# Tuning a nanobody against a pyridoxamine 5'-phosphate oxidase family protein

The target, a pyridoxamine 5'-phosphate oxidase family protein from Flavobacteriales (possibly a single domain): MKLTAEIKDSLSTSVLCWLATSSAENIPNVSPKEIFSYFENDSIIVANIASPQTVRNIKQNKNVCISFIDILKQKGFQLKGTAEVIEKSSSEFSKMENILTS

The starting nanobody: QVQLQESGGGLVQAGGSLRLSCAASGNTSSIRQMGWYRQAPGKEREFVAGINRYGGTSYADSVKGRFTISRDNAKNTVYLQMNSLKPEDTAVYYCAVVLLVNEPHYELEVYWGQGTQVTVSS

Folding the sequences together gives this model.
Amino acid sequence: MKLTAEIKDSLSTSVLCWLATSSAENIPNVSPKEIFSYFENDSIIVANIASPQTVRNIKQNKNVCISFIDILKQKGFQLKGTAEVIEKSSSEFSKMENILTS
Amino acid sequence: QVQLQESGGGLVQAGGSLRLSCAASGNTSSIRQMGWYRQAPGKEREFVAGINRYGGTSYADSVKGRFTISRDNAKNTVYLQMNSLKPEDTAVYYCAVVLLVNEPHYELEVYWGQGTQVTVSS
């Protein structure tokens, strides 16, 4: 997917995003995420804190949906795609962490 | 719970400028977004501008380029600099803040100020 300027702006002003995942048995899970950012023109990085079901689901079924809204402007987006879990042991983890904390 | 104290409204000639302020007190650590709406007589309340805690801003199309939202984190205060004012900008301007209450269920709450009148004469 490509992130338009409008989508990137909305991600930068949103307070929460909601990350939807499904188990291998098609049981849905939606969890709110407070720390997230766009990355390049095609990706979103999300910190997963205390949400083990999200991780279990993605490892079995990479299809996800993320929703977010600028609360005061009342404008939002739904994005569908595939997710990958980046573990603390991964060489990419510190890069992703730095993007979320900068 | 937050308390909002608005100031800066008034009467100004077209082409002039005003700066609105909204100071928040109380549970300010939960504030995630602050901003402004306005309501002209006989019209629905409409979004004007917003700014999140990281400085991300958004504007209604009708005010882009003329209005600037900013914040002072130390004072938990949001400002709206209104330049090149037009009679169409005449309205009651309301401060709005969005709180994220992390327990028990990550609730979003919106608090509103009492409003300040802005009148732009031709």

Numbering is sequential along each chain, not by an antibody scheme, and residues are the binder's unless marked as the target's.

The site combines a hydrophobic patch, target Val15, Leu16, Ile71 and Leu72, with polar surroundings. Val98, Leu100, Tyr106 and Leu108 of CDR3 rest on the patch, while framework Tyr37 and Phe47 meet target Leu72. Arg32 (CDR1) and Arg53 (CDR2) form salt bridges with target Glu34. Gln33 and Ser58 hydrogen-bond to target Asp70, and Asn52 lies against helical target Ser12 and Thr13.

All structures and binding changes here come from a computational model, not from measurement. Each trial modifies the best design so far, the reference, and is compared with it.

## Trial 1: aspartate in place of Asn102, glycine in place of Tyr106

The complex bearing these CDR3 substitutions is likely tighter than the starting one. Glycine only grazes target Leu16 and Pro32, where tyrosine rested, and position 102 has no lasting contact either way. Elsewhere Ala96 reaches target Leu72 while Leu100 withdraws. The loop may settle more easily, but the contacts offer no clear explanation. This becomes the reference.

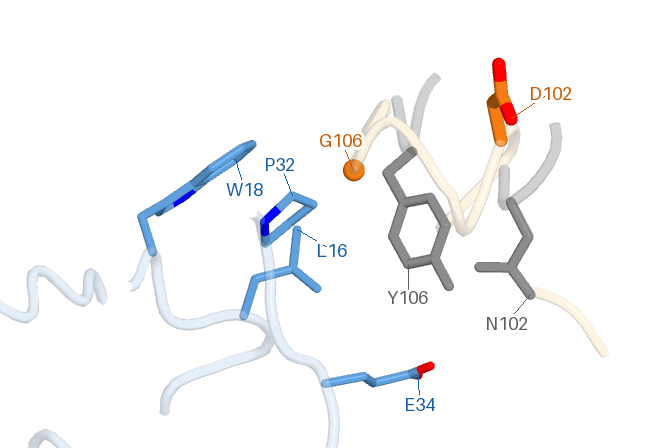
Gly106 and Asp102 with target Leu16, Trp18, Pro32 and Glu34; old side chains are gray, new ones orange and target residues blue. Throughout, dashed lines are the polar contacts of just the one model drawn; the discussion ignores those that don't recur across predictions.

## Trial 2: asparagine in place of Leu100, tyrosine in place of Glu103

For the binder carrying this pair, predicted association is disfavored relative to the reference. Asn100 gains a hydrogen bond to target Glu34, and Tyr103 lies against that residue, removing a like-charge pairing. Both look helpful, so the contacts do not explain the loss.

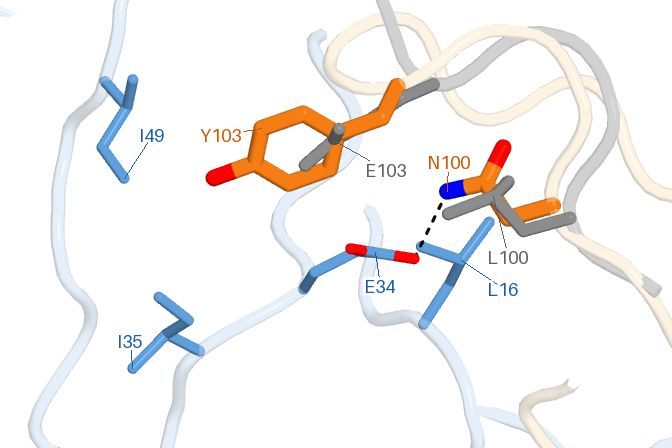
Tyr103 and Asn100 with target Leu16, Glu34, Ile35 and Ile49.

## Trial 3: alanine in place of Gly35, aspartate in place of Glu103, threonine in place of Gly106

It would seem that these substitutions leave predicted affinity much lower. No reliable pose emerges. Gly35 in CDR1 skims target Leu72 and Gly106 skims target Leu16, so added side chains might crowd either spot, while Asp103 retains the negative charge.

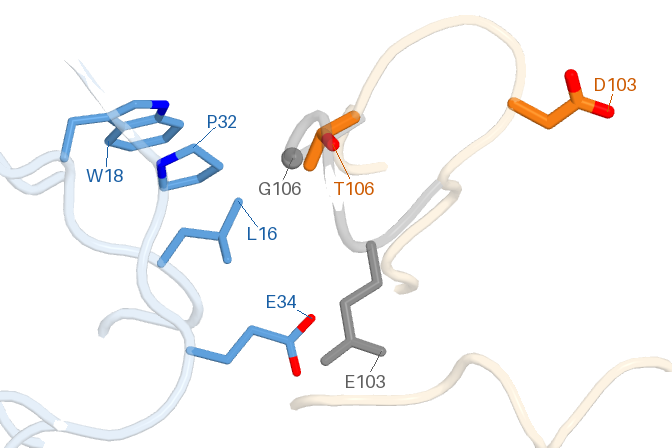
Thr106 and Asp103 with target Leu16, Trp18, Pro32 and Glu34.

## Trial 4: asparagine in place of Gly56, phenylalanine in place of Val98

This complex is likely far looser than the reference, and the model cannot place the binder confidently. Val98 sits against target Ile71 and Leu72, where a ring may not fit. The loss of CDR2 Gly56, beside target Ser12 and Thr13, could also be responsible.

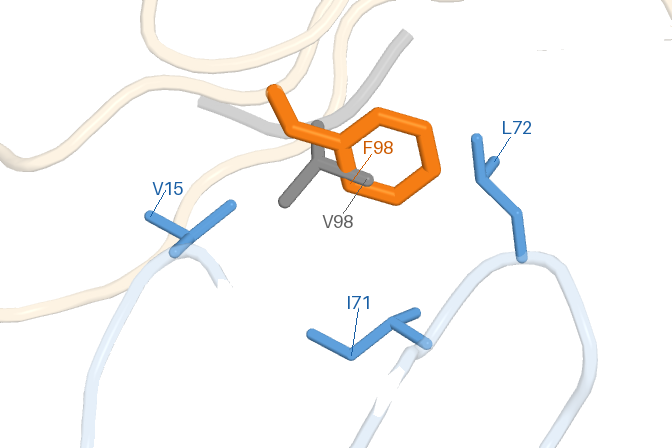
Phe98 in place of valine, with target Val15, Ile71 and Leu72.

## Trial 5: leucine in place of Val98, tryptophan in place of His105

Predicted association is strongly disfavored with this pair. Leu98 trades target Leu72 for target Val15, and Trp105 covers target Ser31 and Pro32, which histidine scarcely approached. Tyr37 loses its hydrogen bond to target Gln74, suggesting that the added bulk shifts the binder.

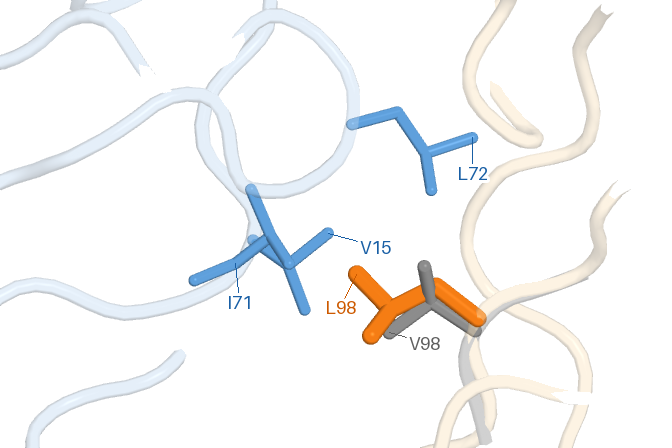
Leu98 in place of valine, with target Val15, Ile71 and Leu72.

## Trial 6: serine in place of Gly106, methionine in place of Leu108

These substitutions appear to leave predicted affinity much lower. Met108 keeps leucine's contacts with target Leu16 and Ile71 and adds target Val15 and Trp18, while Ser106 finds no stable partner. Ala96 leaves target Leu72, and Arg32 lies less closely against target Glu34. Broader coverage at one position may come at the expense of others.

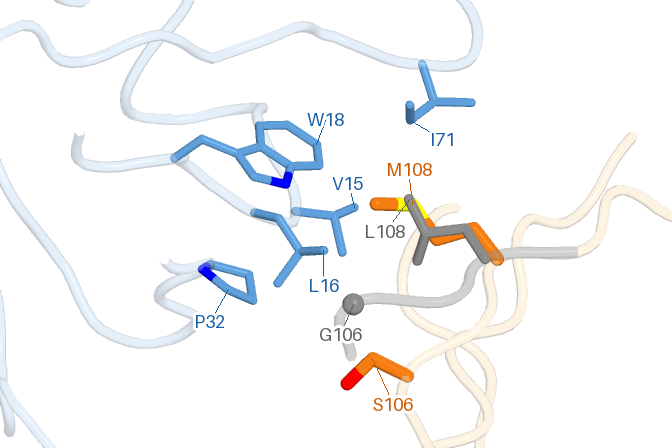
Met108 and Ser106 with target Val15, Leu16, Trp18, Pro32 and Ile71.

## Trial 7: isoleucine in place of Ala96, aspartate in place of Glu103

The complex bearing this pair is likely much looser than the reference. Ile96, at the base of CDR3, meets target Leu72 as alanine does, and Asp103 remains near the like-charged target Glu34. Crowding by the branched isoleucine is conceivable, but the contacts reveal no cause.

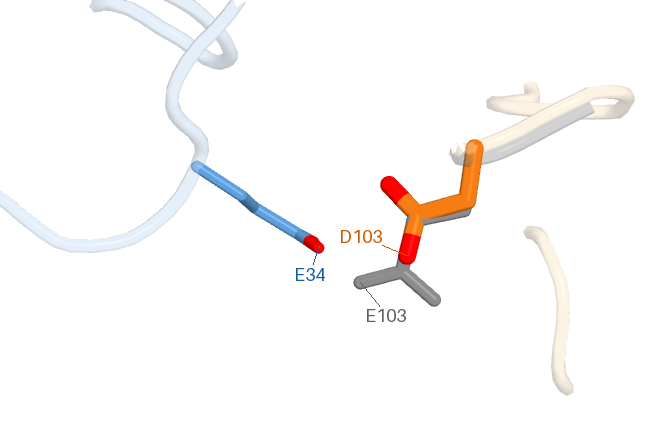
Asp103 in place of glutamate, with target Glu34.

## Trial 8: leucine in place of Thr57, aspartate in place of Tyr59, tyrosine in place of Ala96

For this binder, computed association is strongly disfavored. The pose shifts: Gln33 abandons target Asp70 and Leu72 for the backbone of target Thr13, and position 59 loses its backbone hydrogen bond to target Lys73. Leu57 stays peripheral. Tyr96 still touches target Leu72, and its bulk plausibly drives the displacement.

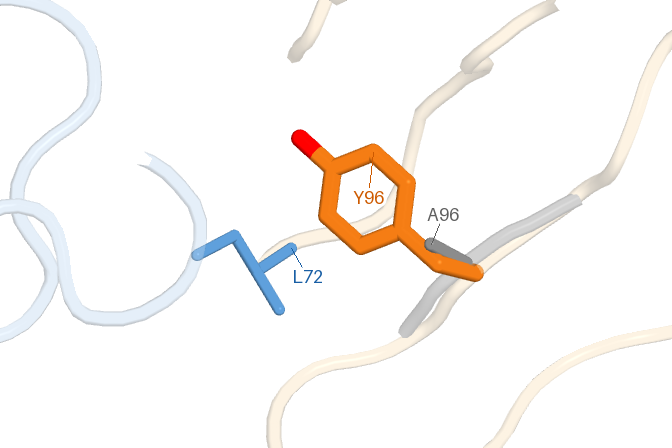
Tyr96 in place of alanine, with target Leu72 and the old binder superposed on the new pose.

## Trial 9: lysine in place of Tyr54, alanine in place of Thr57, proline in place of Ala96

It would seem that these substitutions leave predicted affinity higher. Where CDR2 Tyr54 had no lasting contact, lysine hydrogen-bonds to the backbone of target Phe36, and Asn52 gains a bond to that of target Thr13. Ala57 remains marginal, and compact Pro96 preserves the contact with target Leu72. The backbone bonds may explain the gain, and all three substitutions enter the reference.

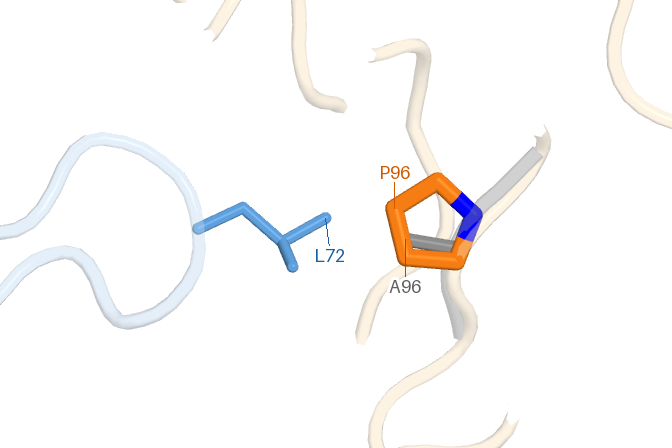
Pro96 in place of alanine, with target Leu72.

## Trial 10: phenylalanine in place of Pro96, methionine in place of His105

This complex is likely far looser than the reference, with no dependable pose. His105 only brushes target Pro32, so suspicion falls on position 96. Isoleucine, tyrosine and phenylalanine there all accompany large losses, suggesting little room beside target Leu72.

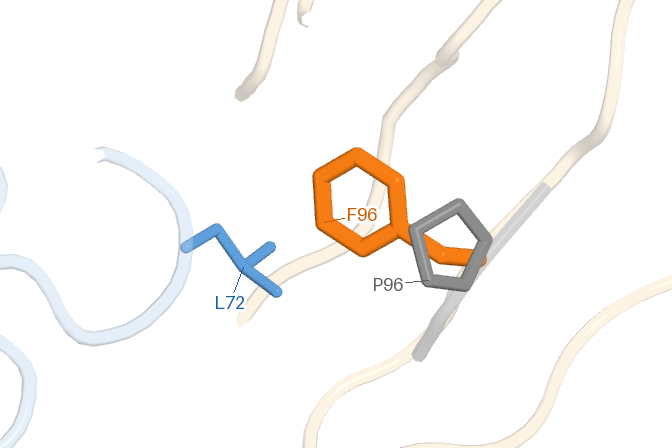
Phe96 in place of proline, with target Leu72.

## Trial 11: leucine in place of Arg32, asparagine in place of Ala57, glutamate in place of Tyr59

With these substitutions, predicted association is disfavored relative to the reference. Leu32 keeps the contact with target Val15 but cannot form arginine's salt bridge to target Glu34, a probable cost. Glu59 gives up the backbone bond to target Lys73, and Asn57 adds little.

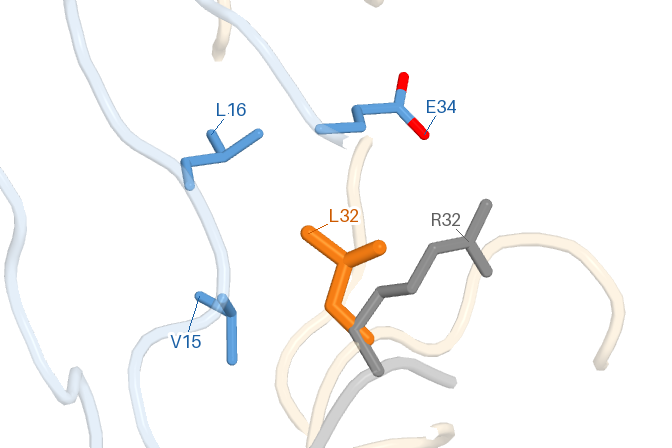
Leu32 in place of arginine, with target Val15, Leu16 and Glu34.

## Trial 12: proline in place of Arg32, glutamate in place of Ser58, aspartate in place of Tyr59

Predicted affinity comes out much lower. The salt bridge from position 32 disappears, and Asp59 makes no lasting contact. Glu58 pairs with target Lys73 but puts negative charge beside target Asp70, serine's former hydrogen-bond partner. That exchange looks unprofitable, and Tyr37 and Asn52 lose hydrogen bonds too.

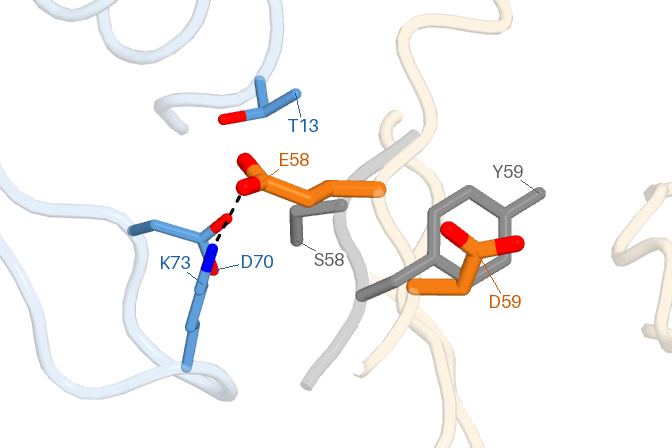
Glu58 and Asp59 with target Thr13, Asp70 and Lys73.

## Trial 13: glycine in place of Arg32, isoleucine in place of Leu100, proline in place of Gly106

The complex bearing these substitutions is likely looser than the reference. Ile100 gains contact with target Val15 and Glu34, and Pro106 with target Leu16, Pro32 and Glu34. This apparently cannot offset losing the Arg32 salt bridge and Asn52's bonds to the backbone of target Thr13 and Ser14.

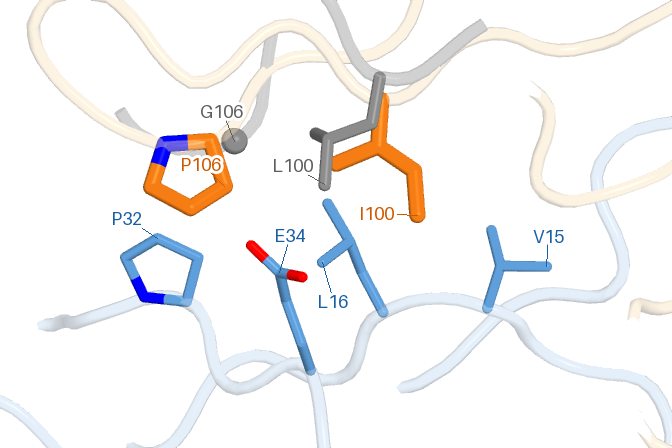
Pro106 and Ile100 with target Val15, Leu16, Pro32 and Glu34.

## Trial 14: serine in place of Asn52, aspartate in place of Tyr59, leucine in place of Glu103

For this binder, predicted association is favored over the reference. Ser52 keeps only the backbone bond to target Ser12, but its small size may make room for Lys54, which now bonds to the backbone of target Leu11 and Ser14. Leu103 rests against target Glu34 without glutamate's repulsion. Asp59 loses the backbone bond to target Lys73 and may simply be tolerated. All three are carried forward.

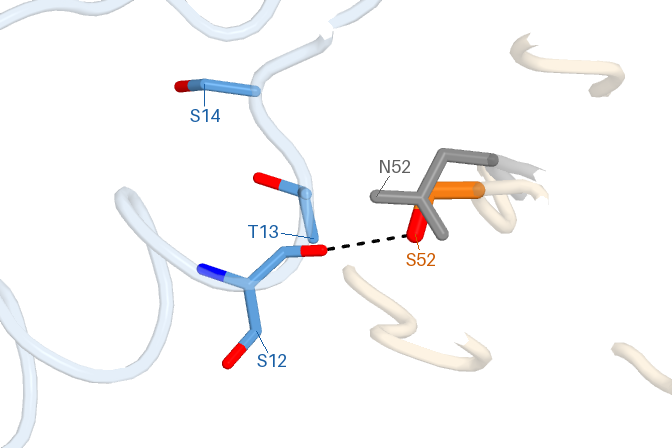
Ser52 in place of asparagine, with target Ser12, Thr13 and Ser14.

## Trial 15: asparagine in place of Arg32, threonine in place of Ser52

It would seem that this pair leaves predicted affinity lower. Both Asn32 and Arg53 end up without a salt bridge to target Glu34. Thr52 lacks serine's bond to target Ser12, and Lys54 slips from target Leu11 and Ser12, perhaps crowded by the extra methyl group.

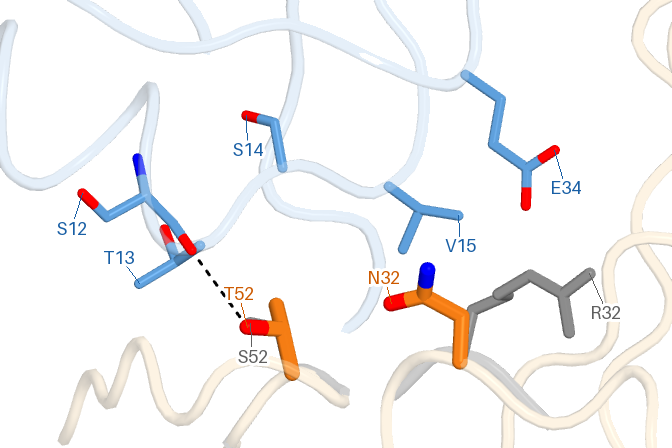
Thr52 and Asn32 with target Ser12, Thr13, Ser14, Val15 and Glu34.

## Trial 16: methionine in place of Lys54, isoleucine in place of Val98

This complex is likely looser than the reference. Methionine lacks the amino group to donate to the target backbone and loses contact, the simplest explanation. Ile98 keeps valine's partners, though Gln33 loses its bond to the backbone of target Leu72.

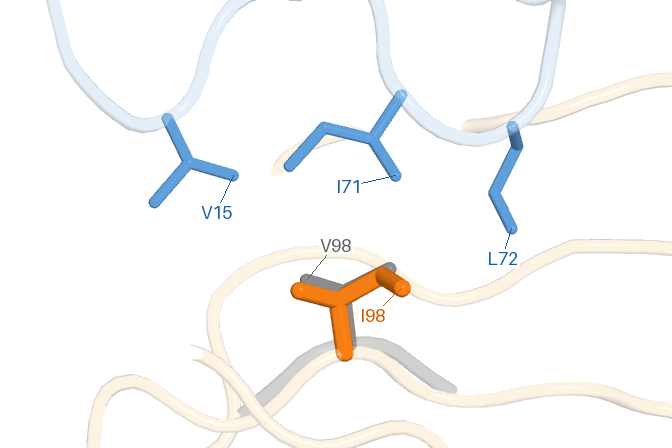
Ile98 in place of valine, with target Val15, Ile71 and Leu72.

## Trial 17: serine in place of Ala57, phenylalanine in place of Ser58

Computed association is disfavored with this pair. Position 57 stays marginal. Phe58 leans on target Lys73 but has no hydroxyl for target Asp70, and Gln33 again lets go of the target Leu72 backbone. The lost hydrogen bonds probably outweigh the new packing.

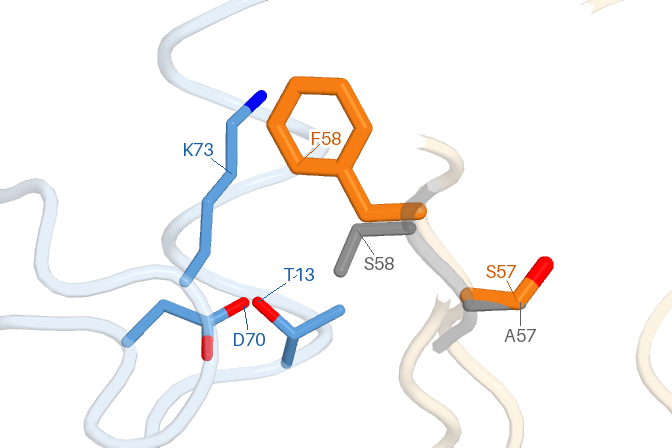
Phe58 and Ser57 with target Thr13, Asp70 and Lys73.

## Trial 18: phenylalanine in place of Arg32, threonine in place of Gly56

These substitutions appear to leave predicted affinity much lower. Phe32 still touches target Val15, but neither it nor Arg53 bridges to target Glu34. Thr56 presses against target Ser12 and Thr13, which glycine only skims, possibly dislodging Lys54 from target Leu11 and Ser12.

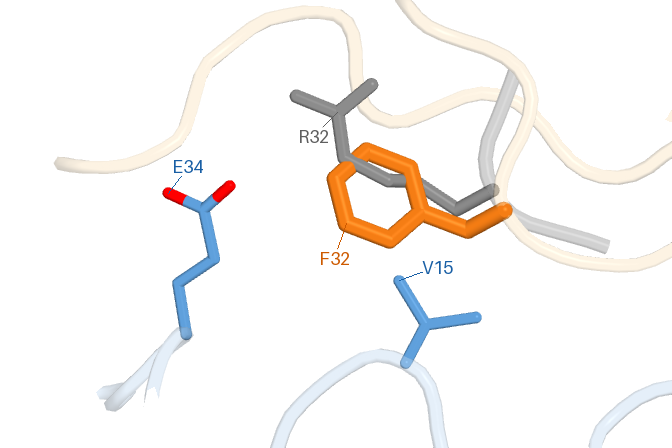
Phe32 in place of arginine, with target Val15 and Glu34.

## Trial 19: aspartate in place of Gly35, isoleucine in place of Ser52, threonine in place of Ser58

The complex bearing these substitutions is likely looser than the reference. Asp35 brings like charge near target Asp70, while Ile52 and Thr58 lose the serines' bonds to target Ser12 and Asp70. Phe47 leaves target Leu72. New backbone bonds from Tyr37 and Arg53 apparently do not compensate.

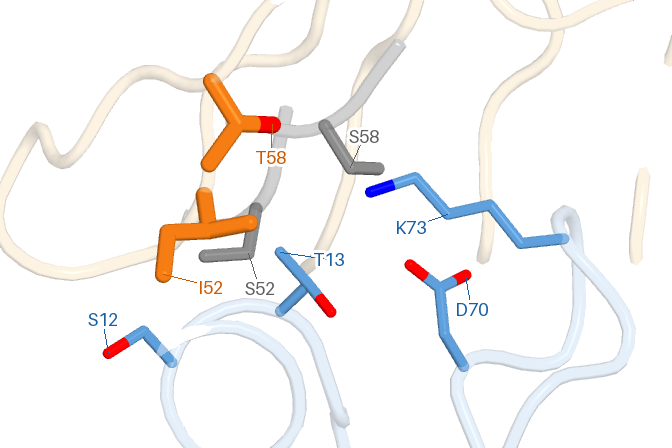
Ile52 and Thr58 with target Ser12, Thr13, Asp70 and Lys73.

## What this target wants from a binder

The best design comes from trial 14: QVQLQESGGGLVQAGGSLRLSCAASGNTSSIRQMGWYRQAPGKEREFVAGISRKGGASDADSVKGRFTISRDNAKNTVYLQMNSLKPEDTAVYYCPVVLLVDLPHGELEVYWGQGTQVTVSS

It carries Ser52, Lys54, Ala57, Asp59, Pro96, Asp102, Leu103 and Gly106. Its interface is confidently modelled, and it is predicted to bind far better than the starting nanobody.

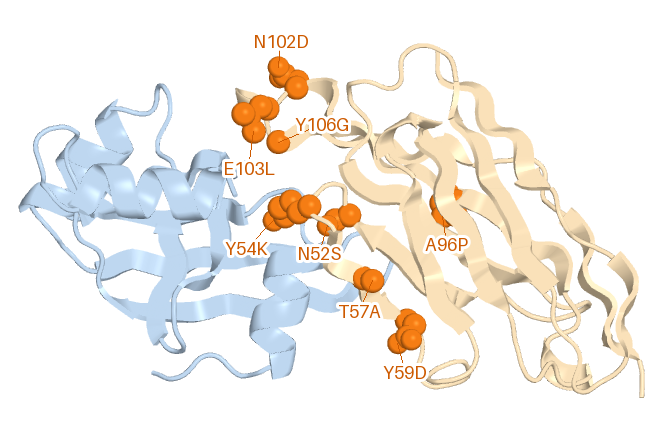
The final complex, target pale blue and binder pale orange, with side chains that differ from the start as orange spheres.

Every substitution was tested in company, so individual preferences are inferences. The predictions favor enclosing target Leu72 with Gln33, Tyr37, Phe47 and compact residues at 96 and 98, with leucines at 100 and 108 covering target Leu16. Around target Glu34 they favor arginines at 32 and 53 and a neutral leucine at 103; every design that replaces Arg32 fares worse. At the polar edges they favor hydrogen-bond donors: Ser52 and Lys54 for the backbone around target Ser12, and Gln33 and Ser58 for target Asp70.

They disfavor bulk at 96 and 98, acidic side chains beside target Asp70 or Glu34, and replacing the glycines at 35, 56 and 106. Extra contacts seldom pay in these models when the established hydrogen bonds and salt bridges are lost.